The target is the cyclin-dependent kinases regulatory subunit from Dikarya.

Target sequence: MSFRGRQLTDSERVRVFEFQDSIHYSPRYSDDEYEYRHVMLPKAMLKVIPSDYFNSETGTLRILTEDEWRGLGITQSLGWEHYEIHAPEPHILLFKRPVNFGQ

Starting nanobody, numbered sequentially along the chain: EVQLLESGGGLVQPGGSLRLSCAASGFISEYDAMSWVRQAPGKGPEWVSGIFEVIRKTYYARSVKGRFTISRDNSKNTLYLQMNSLRAEDTAVYYCARDIWSSGGDDYDVYSYYRGQGTLVTVSS

Co-folded model of the target and the binder:
């Protein structure tokens, strides 16, 4: 069981969910061990995400729990783990899951 | 509006090498990833390799990892696939594809929708 993390308030959720239809999803990619998926948030969405979702020292999003990134409006199947932050493009979230997940 | 043209295929013996090229005419966003997909006779399409340049990631199917190398030259608007240590099971028509971002999450592969005419690779002695 993963920690649930910091849940959005109702007002925060309303502001964040205005961007839900503008969230974009890459196809899946794979290597020997993992499938990979990238999720691109609209850049303007970063302005309404609560500050405690960010690393205050780098100014980028921190690694989010499943409940946290689902709470932002990201919709994808089970097993995805937010695993890497790409600082030059902070609005792109990198996900991975085992290559045989659910199969 | 964007046209993809694959080239570099041919007949090669097992263990040989080929370099495939994919020339794009028209605009391809820096946020678009590119892939190689192959289709062997009588089989469905198989994703081979992908490159997502803006985050500097390359990906390979298990069957080709260590033998194939994908690269992209943005100044020439061209995608490459270096294929080494070729095997008979690599025989296929090879297509390049522009990967698209979808607005819905999950489990769709759209590689075959935005592809060129393909280039035939035959690995036979």
């Amino acid at each position: 069981m993963s920690f649930r993390g910091r849940q959005l308030t109702d007002s925060e959720r309303v502001r964040v969910f205005e961007f839900q239809d503008s969230i974009h999803y890459s196809p899946r990619y794979s290597d020997d061990e993992y499938e990979y998926r990238h999720v691109m948030l609209p850049k303007a969405m970063l302005k309404v995400i609560p500050s405690d979702y960010f690393n205050s020292e780098t100014g980028t999003l921190r690694i989010l729990t499943e409940d946290e990134w689902r709470g932002l409006g990201i919709t994808q199947s089970l097993g995805w783990e937010h695993y890497e932050i790409h600082a030059p493009e902070p609005h792109i979230l990198l996900f991975k899951r085992p290559v045989n997940f659910g199969q | 509006e964007v046209q993809l043209l694959e080239s570099g295929g041919g007949l090669v013996q097992p263990g040989g090498s080929l370099r495939l090229s994919c020339a794009a005419s028209g605009f391809i966003s820096e946020y678009d990833a590119m892939s190689w997909v192959r289709q062997a006779p009588g089989k469905g399409p198989e994703w081979v390799s992908g490159i997502f340049e803006v985050i500097r990631k390359t990906y390979y199917a298990r069957s080709v990892k260590g033998r194939f190398t994908i690269s992209r030259d943005n100044s020439k608007n061209t995608l490459y696939l270096q294929m080494n240590s070729l095997r008979a099971e690599d025989t296929a028509v090879y297509y390049c594809a522009r990967d698209i971002w979808s607005s819905g999450g999950d489990d769709y592969d759209v590689y075959s929708y935005y592809r060129g005419q393909g280039t035939l690779v035959t690995v036979s002695s």

Every structure and binding outcome described here comes from computational prediction rather than measurement.

Round 1 makes the substitution W101Y in the binder's CDR3 loop, where the tryptophan rests against the target's H24, Y25, S26, H38, V39 and M40. In terms of predicted binding, W101Y is a step backward from the starting design, which remains the parent sequence, the best design so far. The variant cannot be placed on the target with confidence. Tyrosine is still aromatic, but its smaller ring probably covers too little of this broad patch.

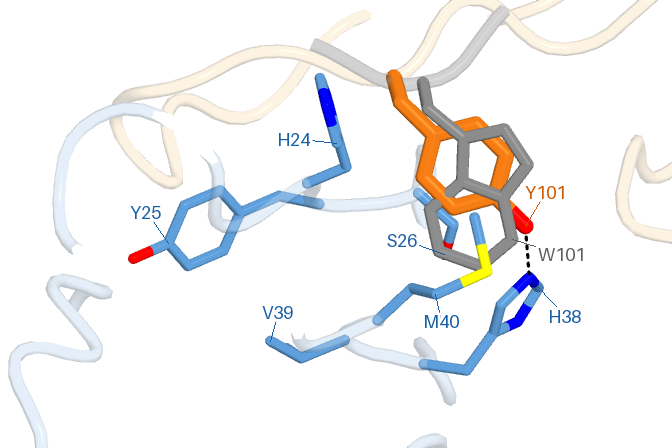
W101Y, with the old side chain in gray, the new one in orange, and target residues H24, Y25, S26, H38, V39 and M40 in blue. Here and below, any dashes link polar atoms that lie close in one sampled model; some don't hold up in repeat predictions, and the text doesn't count them.

Round 2 tries D109G, at a CDR3 aspartate that forms a salt bridge with the target's R28. The variant's computed affinity is lower than that of the parent sequence, and no reliable binding mode emerges. Glycine removes the negative charge and makes the loop more flexible, and either could be responsible.

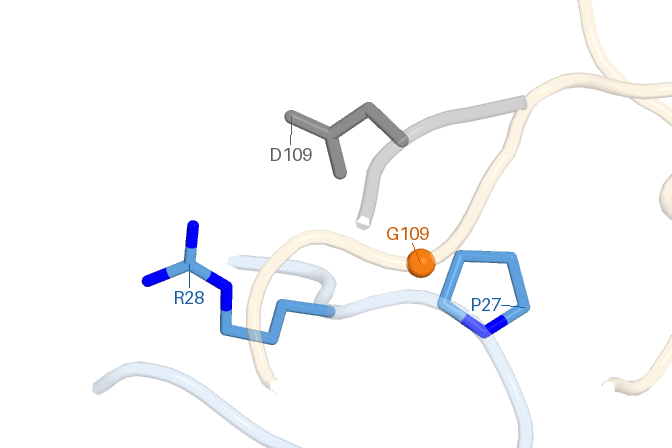
D109G beside the target's P27 and R28.

Round 3 combines S35N, Y59V and I100R. Y59, in CDR2, lies against the target's Y29, Y36 and H38 and hydrogen bonds to that histidine. S35 in CDR1 only grazes target Y29, as I100 in CDR3 does target Y25 and P27. The combination yields a binder predicted to grip less firmly than the parent sequence. Its placement is uncertain, and although the lost aromatic ring is a natural suspect, the substitutions cannot be separated here.

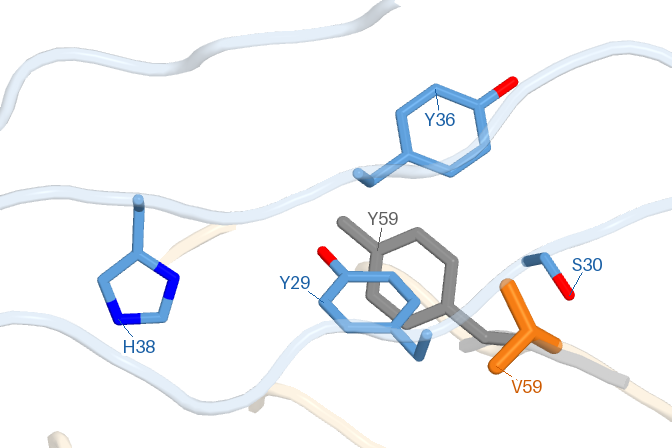
Y59V among target residues Y29, S30, Y36 and H38.

Round 4 brings Y31H, F52S and S103H. In CDR1, Y31 contacts the target's E89, H91 and I92, with a hydrogen bond to E89. F52 in CDR2 leans on target H38, and S103 in CDR3 brushes target D21, I23, H24 and Y25. If the binder takes on these substitutions, its engagement is expected to be impaired. The model finds no convincing complex, perhaps because two aromatic side chains shrink at once.

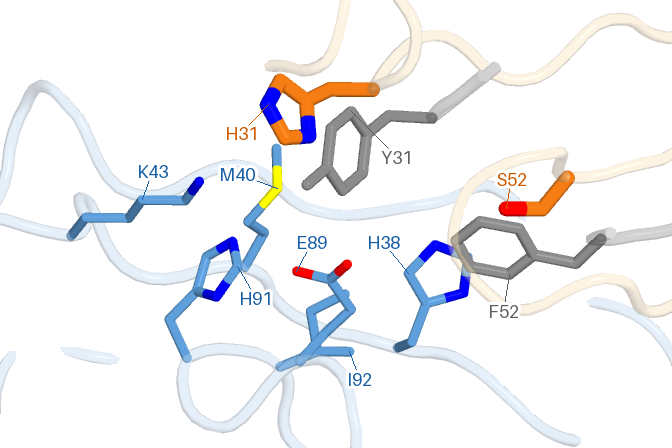
Y31H and F52S with the target's H38, M40, K43, E89, H91 and I92.

Round 5 tests K57Y, D99T and Y108R. K57 in CDR2 pairs with the target's acidic E84. In CDR3, D99 touches target P27 and Y29 and hydrogen bonds to the latter, while Y108 just reaches target P27. In summary, the prediction is a setback. There is no dependable structure to inspect, and any of these changes in charge could contribute.

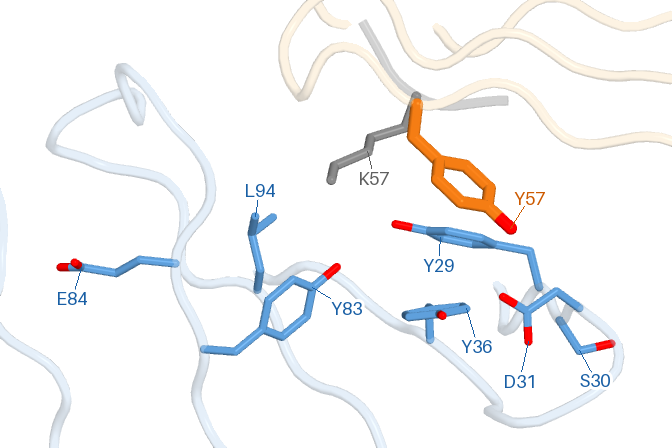
K57Y near target residues including Y29, Y36, Y83 and E84.

Round 6 stays within CDR3 for S103K, D106Y and Y111F. S103 lightly touches the target's D21 and I23 through Y25, D106 skims target R37, and Y111 has no consistent partner. For modelled binding, this is a step back from the parent sequence. The variant finds no clear placement, possibly because lysine and tyrosine are too bulky for these positions.

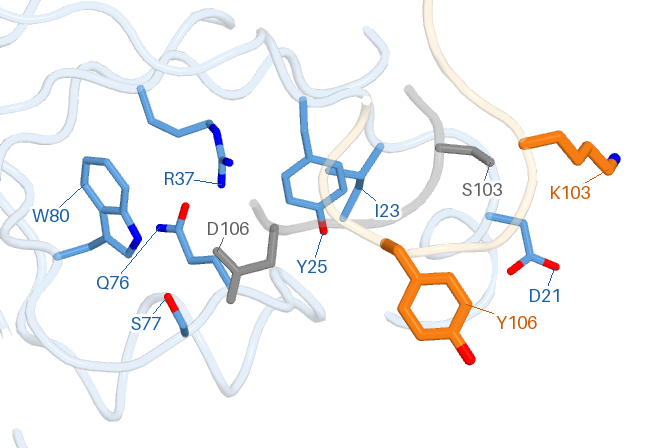
S103K and D106Y overlaid on the parent's pose, with target residues including D21, I23, Y25, R37 and Q76.

Round 7 makes the single substitution Y108D, at the CDR3 tyrosine that sits at the edge of the target's P27. The variant's predicted affinity is higher than that of the parent sequence, so Y108D is carried forward. D108 itself makes no lasting contact with the target. Elsewhere, binder Y31 gains packing against target M40, while binder V54 loses its backbone hydrogen bond to target H86, and binder D99 and W101 stop packing against target Y29 and V39, respectively. These contacts do not explain the gain, though a negative charge may suit a loop that lies near the target's R28 and R37.

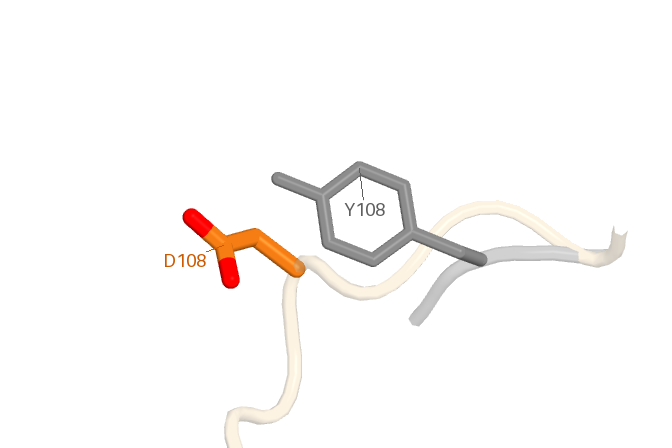
Y108D, with the earlier binder overlaid on the variant's pose and no target residue close enough to draw.

Round 8 tries Y111F alone. In the new parent sequence, this CDR3 tyrosine rests on the target's P27. Y111F yields a binder expected to hold the target less firmly. Phenylalanine keeps the proline contact, but binder Y31 no longer packs against target M40. The missing hydroxyl may help set the shape of the loop, although the contacts show no direct role for it.

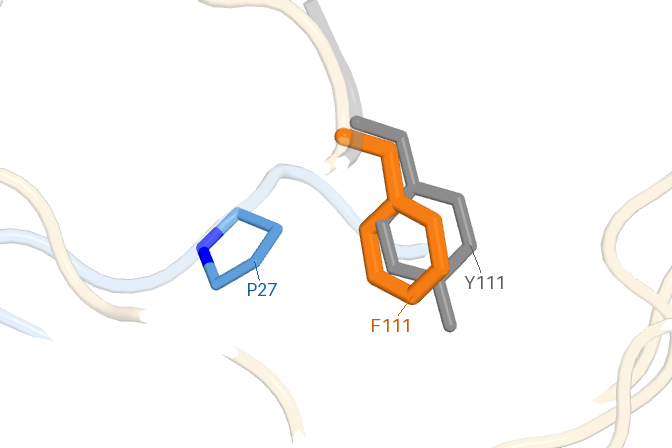
Y111F next to the target's P27.

Round 9 turns to Y59T. The CDR2 tyrosine still sits against the target's Y29, Y36 and H38, with its hydrogen bond to H38. If the binder takes on Y59T, its engagement is predicted to be severely impaired. No trustworthy complex results. Threonine has a hydroxyl too, but it presumably lacks both the reach for that hydrogen bond and the flat face for packing among the target's rings.

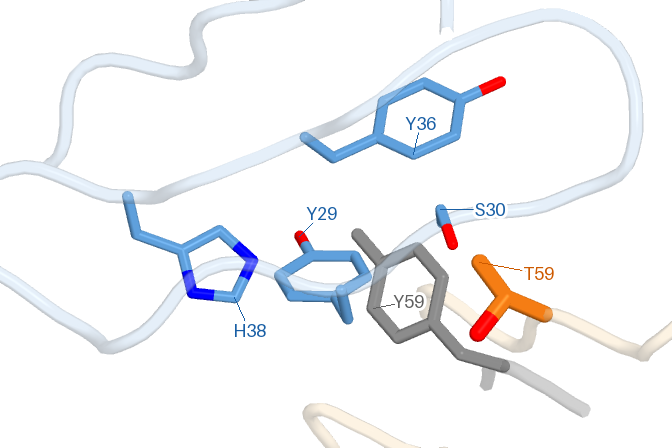
Y59T with the target's Y29, S30, Y36 and H38.

Round 10 tests D99G, at the CDR3 aspartate that touches target P27 and hydrogen bonds to target Y29. The computed verdict is a large setback, with the binder's position left unresolved. A carboxylate is a good partner for a tyrosine hydroxyl, so glycine probably costs that bond while also loosening the base of the loop.

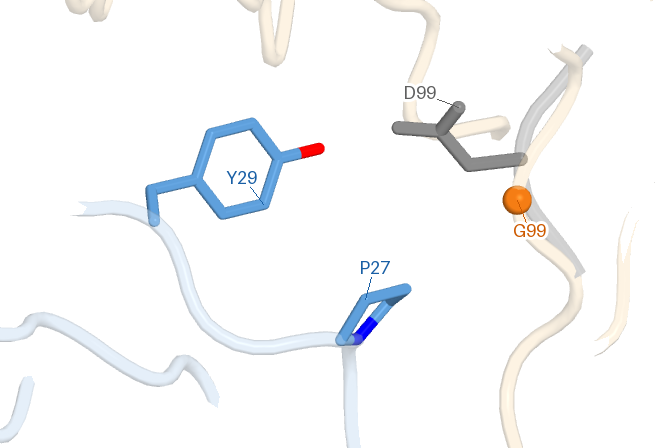
D99G beside target residues P27 and Y29.

Round 11 introduces G105I. This CDR3 glycine uses its backbone to hydrogen bond with the target's R37 and with the backbone of target T75. In terms of predicted binding, G105I is a step backward from the parent sequence. Isoleucine trades those bonds for packing against T75, and binder D107 loses its hydrogen bond to target S77 and its salt bridge with target R97. Binder V54 regains its bond to target H86, and binder W101 and S103 pick up contacts with target P27 and H24, respectively. The additions apparently do not repay the lost polar interactions.

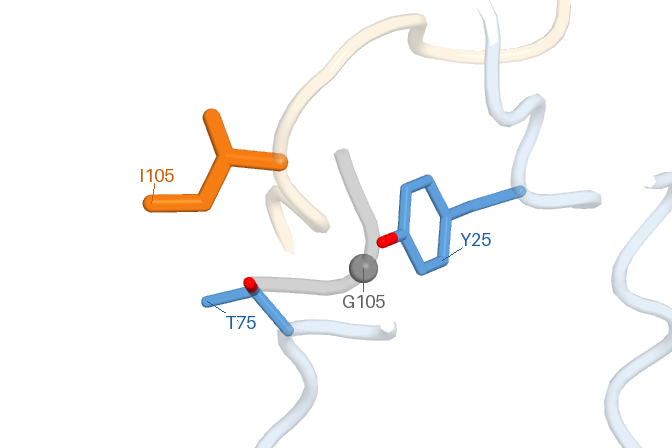
G105I near the target's Y25 and T75, with the earlier binder overlaid on the variant's pose.

Round 12 groups D99G, I100V and D107S in CDR3. D99 bonds to target Y29 and touches target P27, which I100 grazes. D107 forms a salt bridge with the target's R97 and hydrogen bonds to its S77 and, through the binder's backbone, its R28. The variant's modelled affinity is far lower than that of the parent sequence, and it has no well-defined pose. D99G was already very costly alone, so this says little about the other two substitutions.

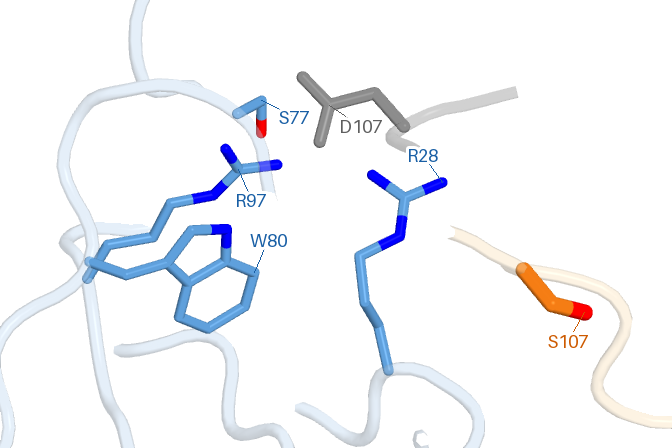
D107S overlaid on the parent's pose, with the target's R28, S77, W80 and R97.

Round 13 makes Y31L in CDR1. The tyrosine lies against the target's M40, E89, H91 and I92 and hydrogen bonds to its K43 and E89. Y31L yields a binder predicted to grip far less firmly. The model cannot settle on a complex. Leucine is hydrophobic but has neither a ring nor a hydroxyl, which probably makes it a poor match for this partly greasy, partly charged surface.

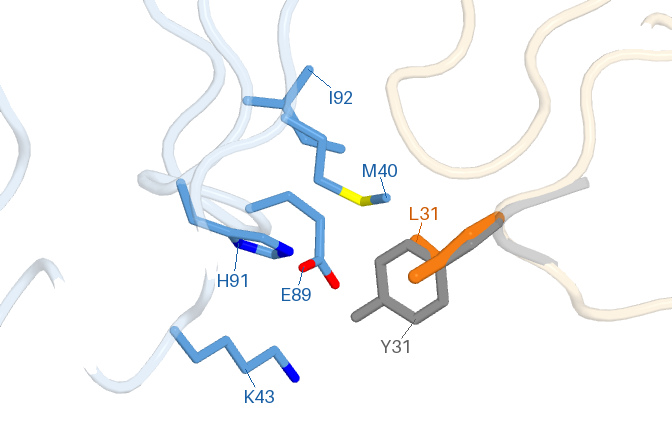
Y31L among target residues M40, K43, E89, H91 and I92.

Round 14 changes CDR3 with I100P, W101F and G105D. I100 has slight contact with target P27, W101 covers the target's H24, Y25, S26, H38 and M40, and the G105 backbone bonds to target R37 and T75. With these substitutions, engagement is expected to be badly impaired. No reliable arrangement appears. The smaller ring could be at fault, as could the backbone restrictions that come with adding a proline and removing a glycine.

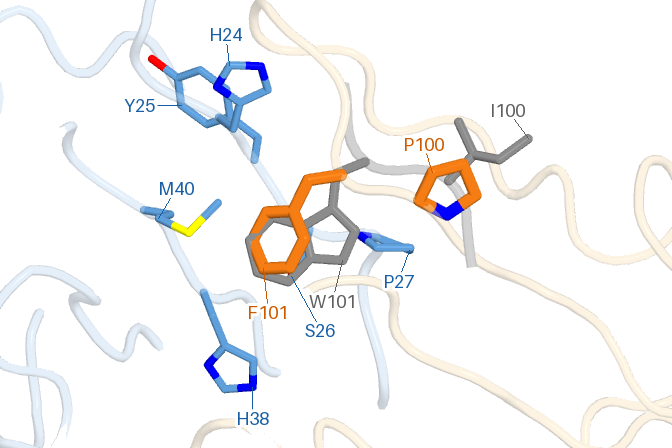
W101F and I100P with the target's H24, Y25, S26, P27, H38 and M40.

Round 15 combines V54T, I100V and W101F. V54 in CDR2 contacts target E89, I100 sits at the fringe of target P27, and W101 spans the target's H24 to S26 along with its H38 and M40. In short, the prediction is a major setback. The binding mode is again uncertain. W101F is shared with the previous round, which casts suspicion on it, but neither variant isolates it.

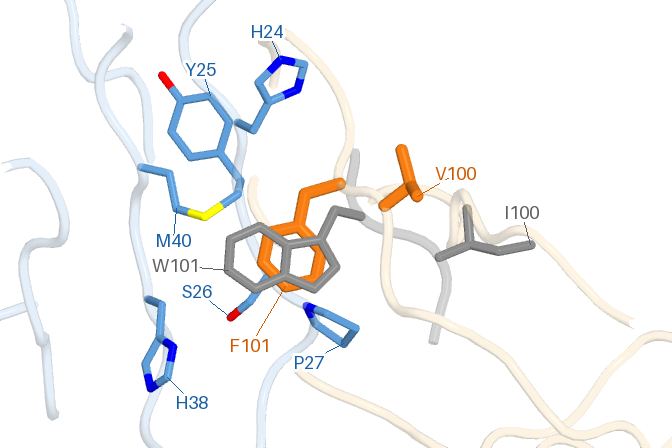
W101F and I100V facing target residues H24 through P27, H38 and M40.

Round 16 applies W101L, S102W and D107Y to CDR3. Next to the patch that W101 covers, S102 makes a backbone-to-backbone hydrogen bond with target Y25, while D107 engages the target's R28, S77 and R97. For computed binding, this is a long step backward from the parent sequence. The variant has no credible placement, and lost packing, added bulk and a missing charge are all plausible causes.

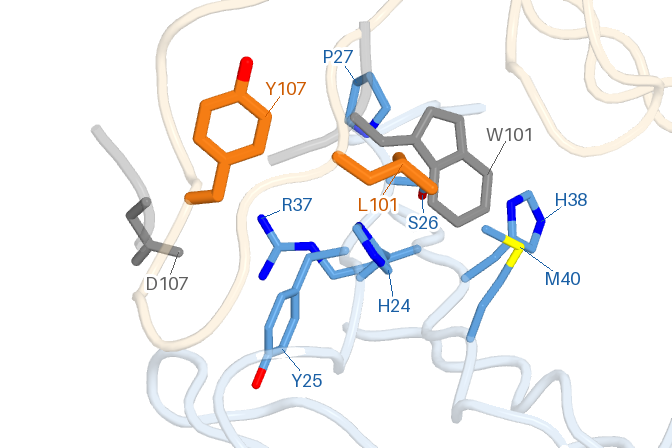
W101L and D107Y with target residues including H24, Y25, R37, H38 and M40.

Round 17 puts an isoleucine in each CDR with A33I, K57I and G105I. A33 only just reaches target Y29, K57 has its salt bridge with target E84, and G105 makes its backbone bonds to target R37 and T75. The variant's predicted affinity is far higher than that of the parent sequence, and all three substitutions are carried forward.

I33 now presses against target Y29, I57 brushes target I85, and I105 rests on target T75. Binder I55 shifts from the target's H38 and I92 to its I85, binder W101 recovers target V39, and binder S103 bonds to the backbone of target D21. Binder D107 loses its bond to target S77. Since G105I alone was unfavorable, the gain probably comes from A33I, K57I or the way the substitutions work together. Filling space beside target Y29 is an appealing explanation, but no variant tests it separately.

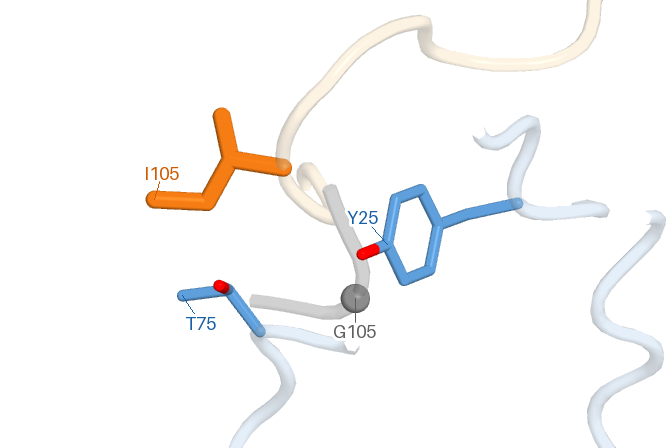
G105I beside target residues Y25 and T75, with the earlier binder superimposed on the variant's pose.

Round 18 tries D99E, W101Q and G104L in CDR3. D99 hydrogen bonds to target Y29, W101 covers the target's H24 to S26 and H38 to M40, and the G104 backbone bonds to that of target I23. The combination yields a binder expected to hold on far less firmly than the parent sequence. It cannot be positioned with confidence. Swapping a large aromatic group for a polar amide likely hurts, though the longer acid and the lost glycine may as well.

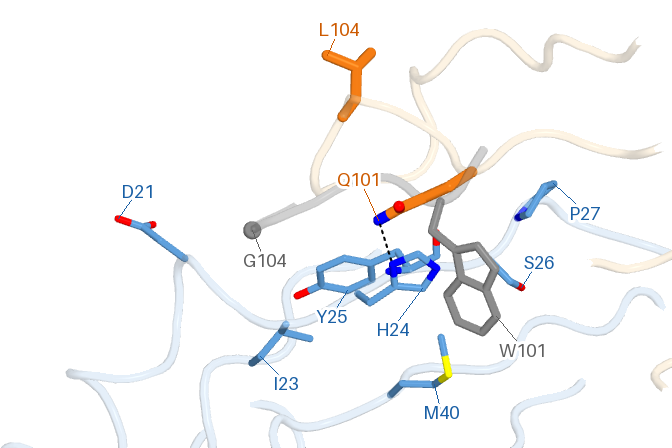
W101Q and G104L with the target's D21, I23 through P27, and M40.

The best design overall comes from round 17. It carries A33I, K57I, G105I and Y108D, and its predicted binding is far better than that of the start, with a confidently modelled interface.

Final sequence: EVQLLESGGGLVQPGGSLRLSCAASGFISEYDIMSWVRQAPGKGPEWVSGIFEVIRITYYARSVKGRFTISRDNSKNTLYLQMNSLRAEDTAVYYCARDIWSSGIDDDDVYSYYRGQGTLVTVSS

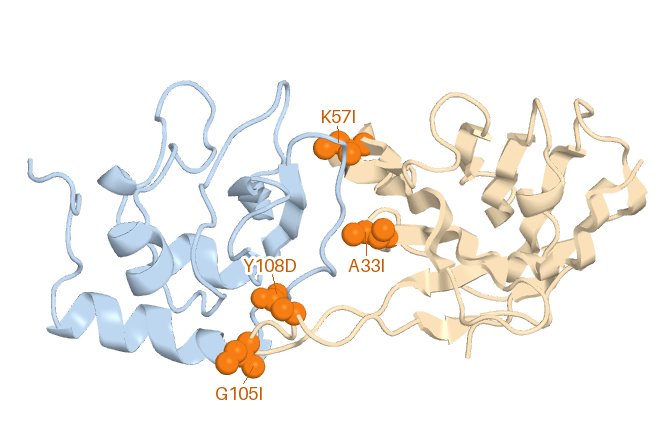
The whole final complex, with the target in pale blue, the binder in pale orange and the side chains that differ from the start as orange spheres.

The predictions favor a binder built around large aromatic side chains. That means tryptophan at 101 across the target's H24 to S26 and H38 to M40, tyrosine at 59 against its Y29, Y36 and H38, and tyrosine at 31 against its M40, H91 and I92. Each fares worse with a smaller replacement tested alone. The models also prefer aspartate at 99, bonded to target Y29, and tyrosine over phenylalanine at 111, beside target P27. Binder W47, F52, V54 and I55 supply further packing, and isoleucines at 33, 57 and 105 are favored as a set.

In CDR3, the favored design keeps small residues at 102 to 104, where they hydrogen bond to the target's backbone, and turns acidic side chains toward the target's arginines. In the final model, binder D106 forms a salt bridge with target R37, and binder D108, which had no steady partner when introduced, pairs with target R28 and R37. The predictions argue against shrinking the aromatic anchors, replacing the aspartates at 99 or 109 with glycine, or adding G105I by itself. Bulky residues at 102 to 104 also look unpromising, although they appear only alongside other substitutions.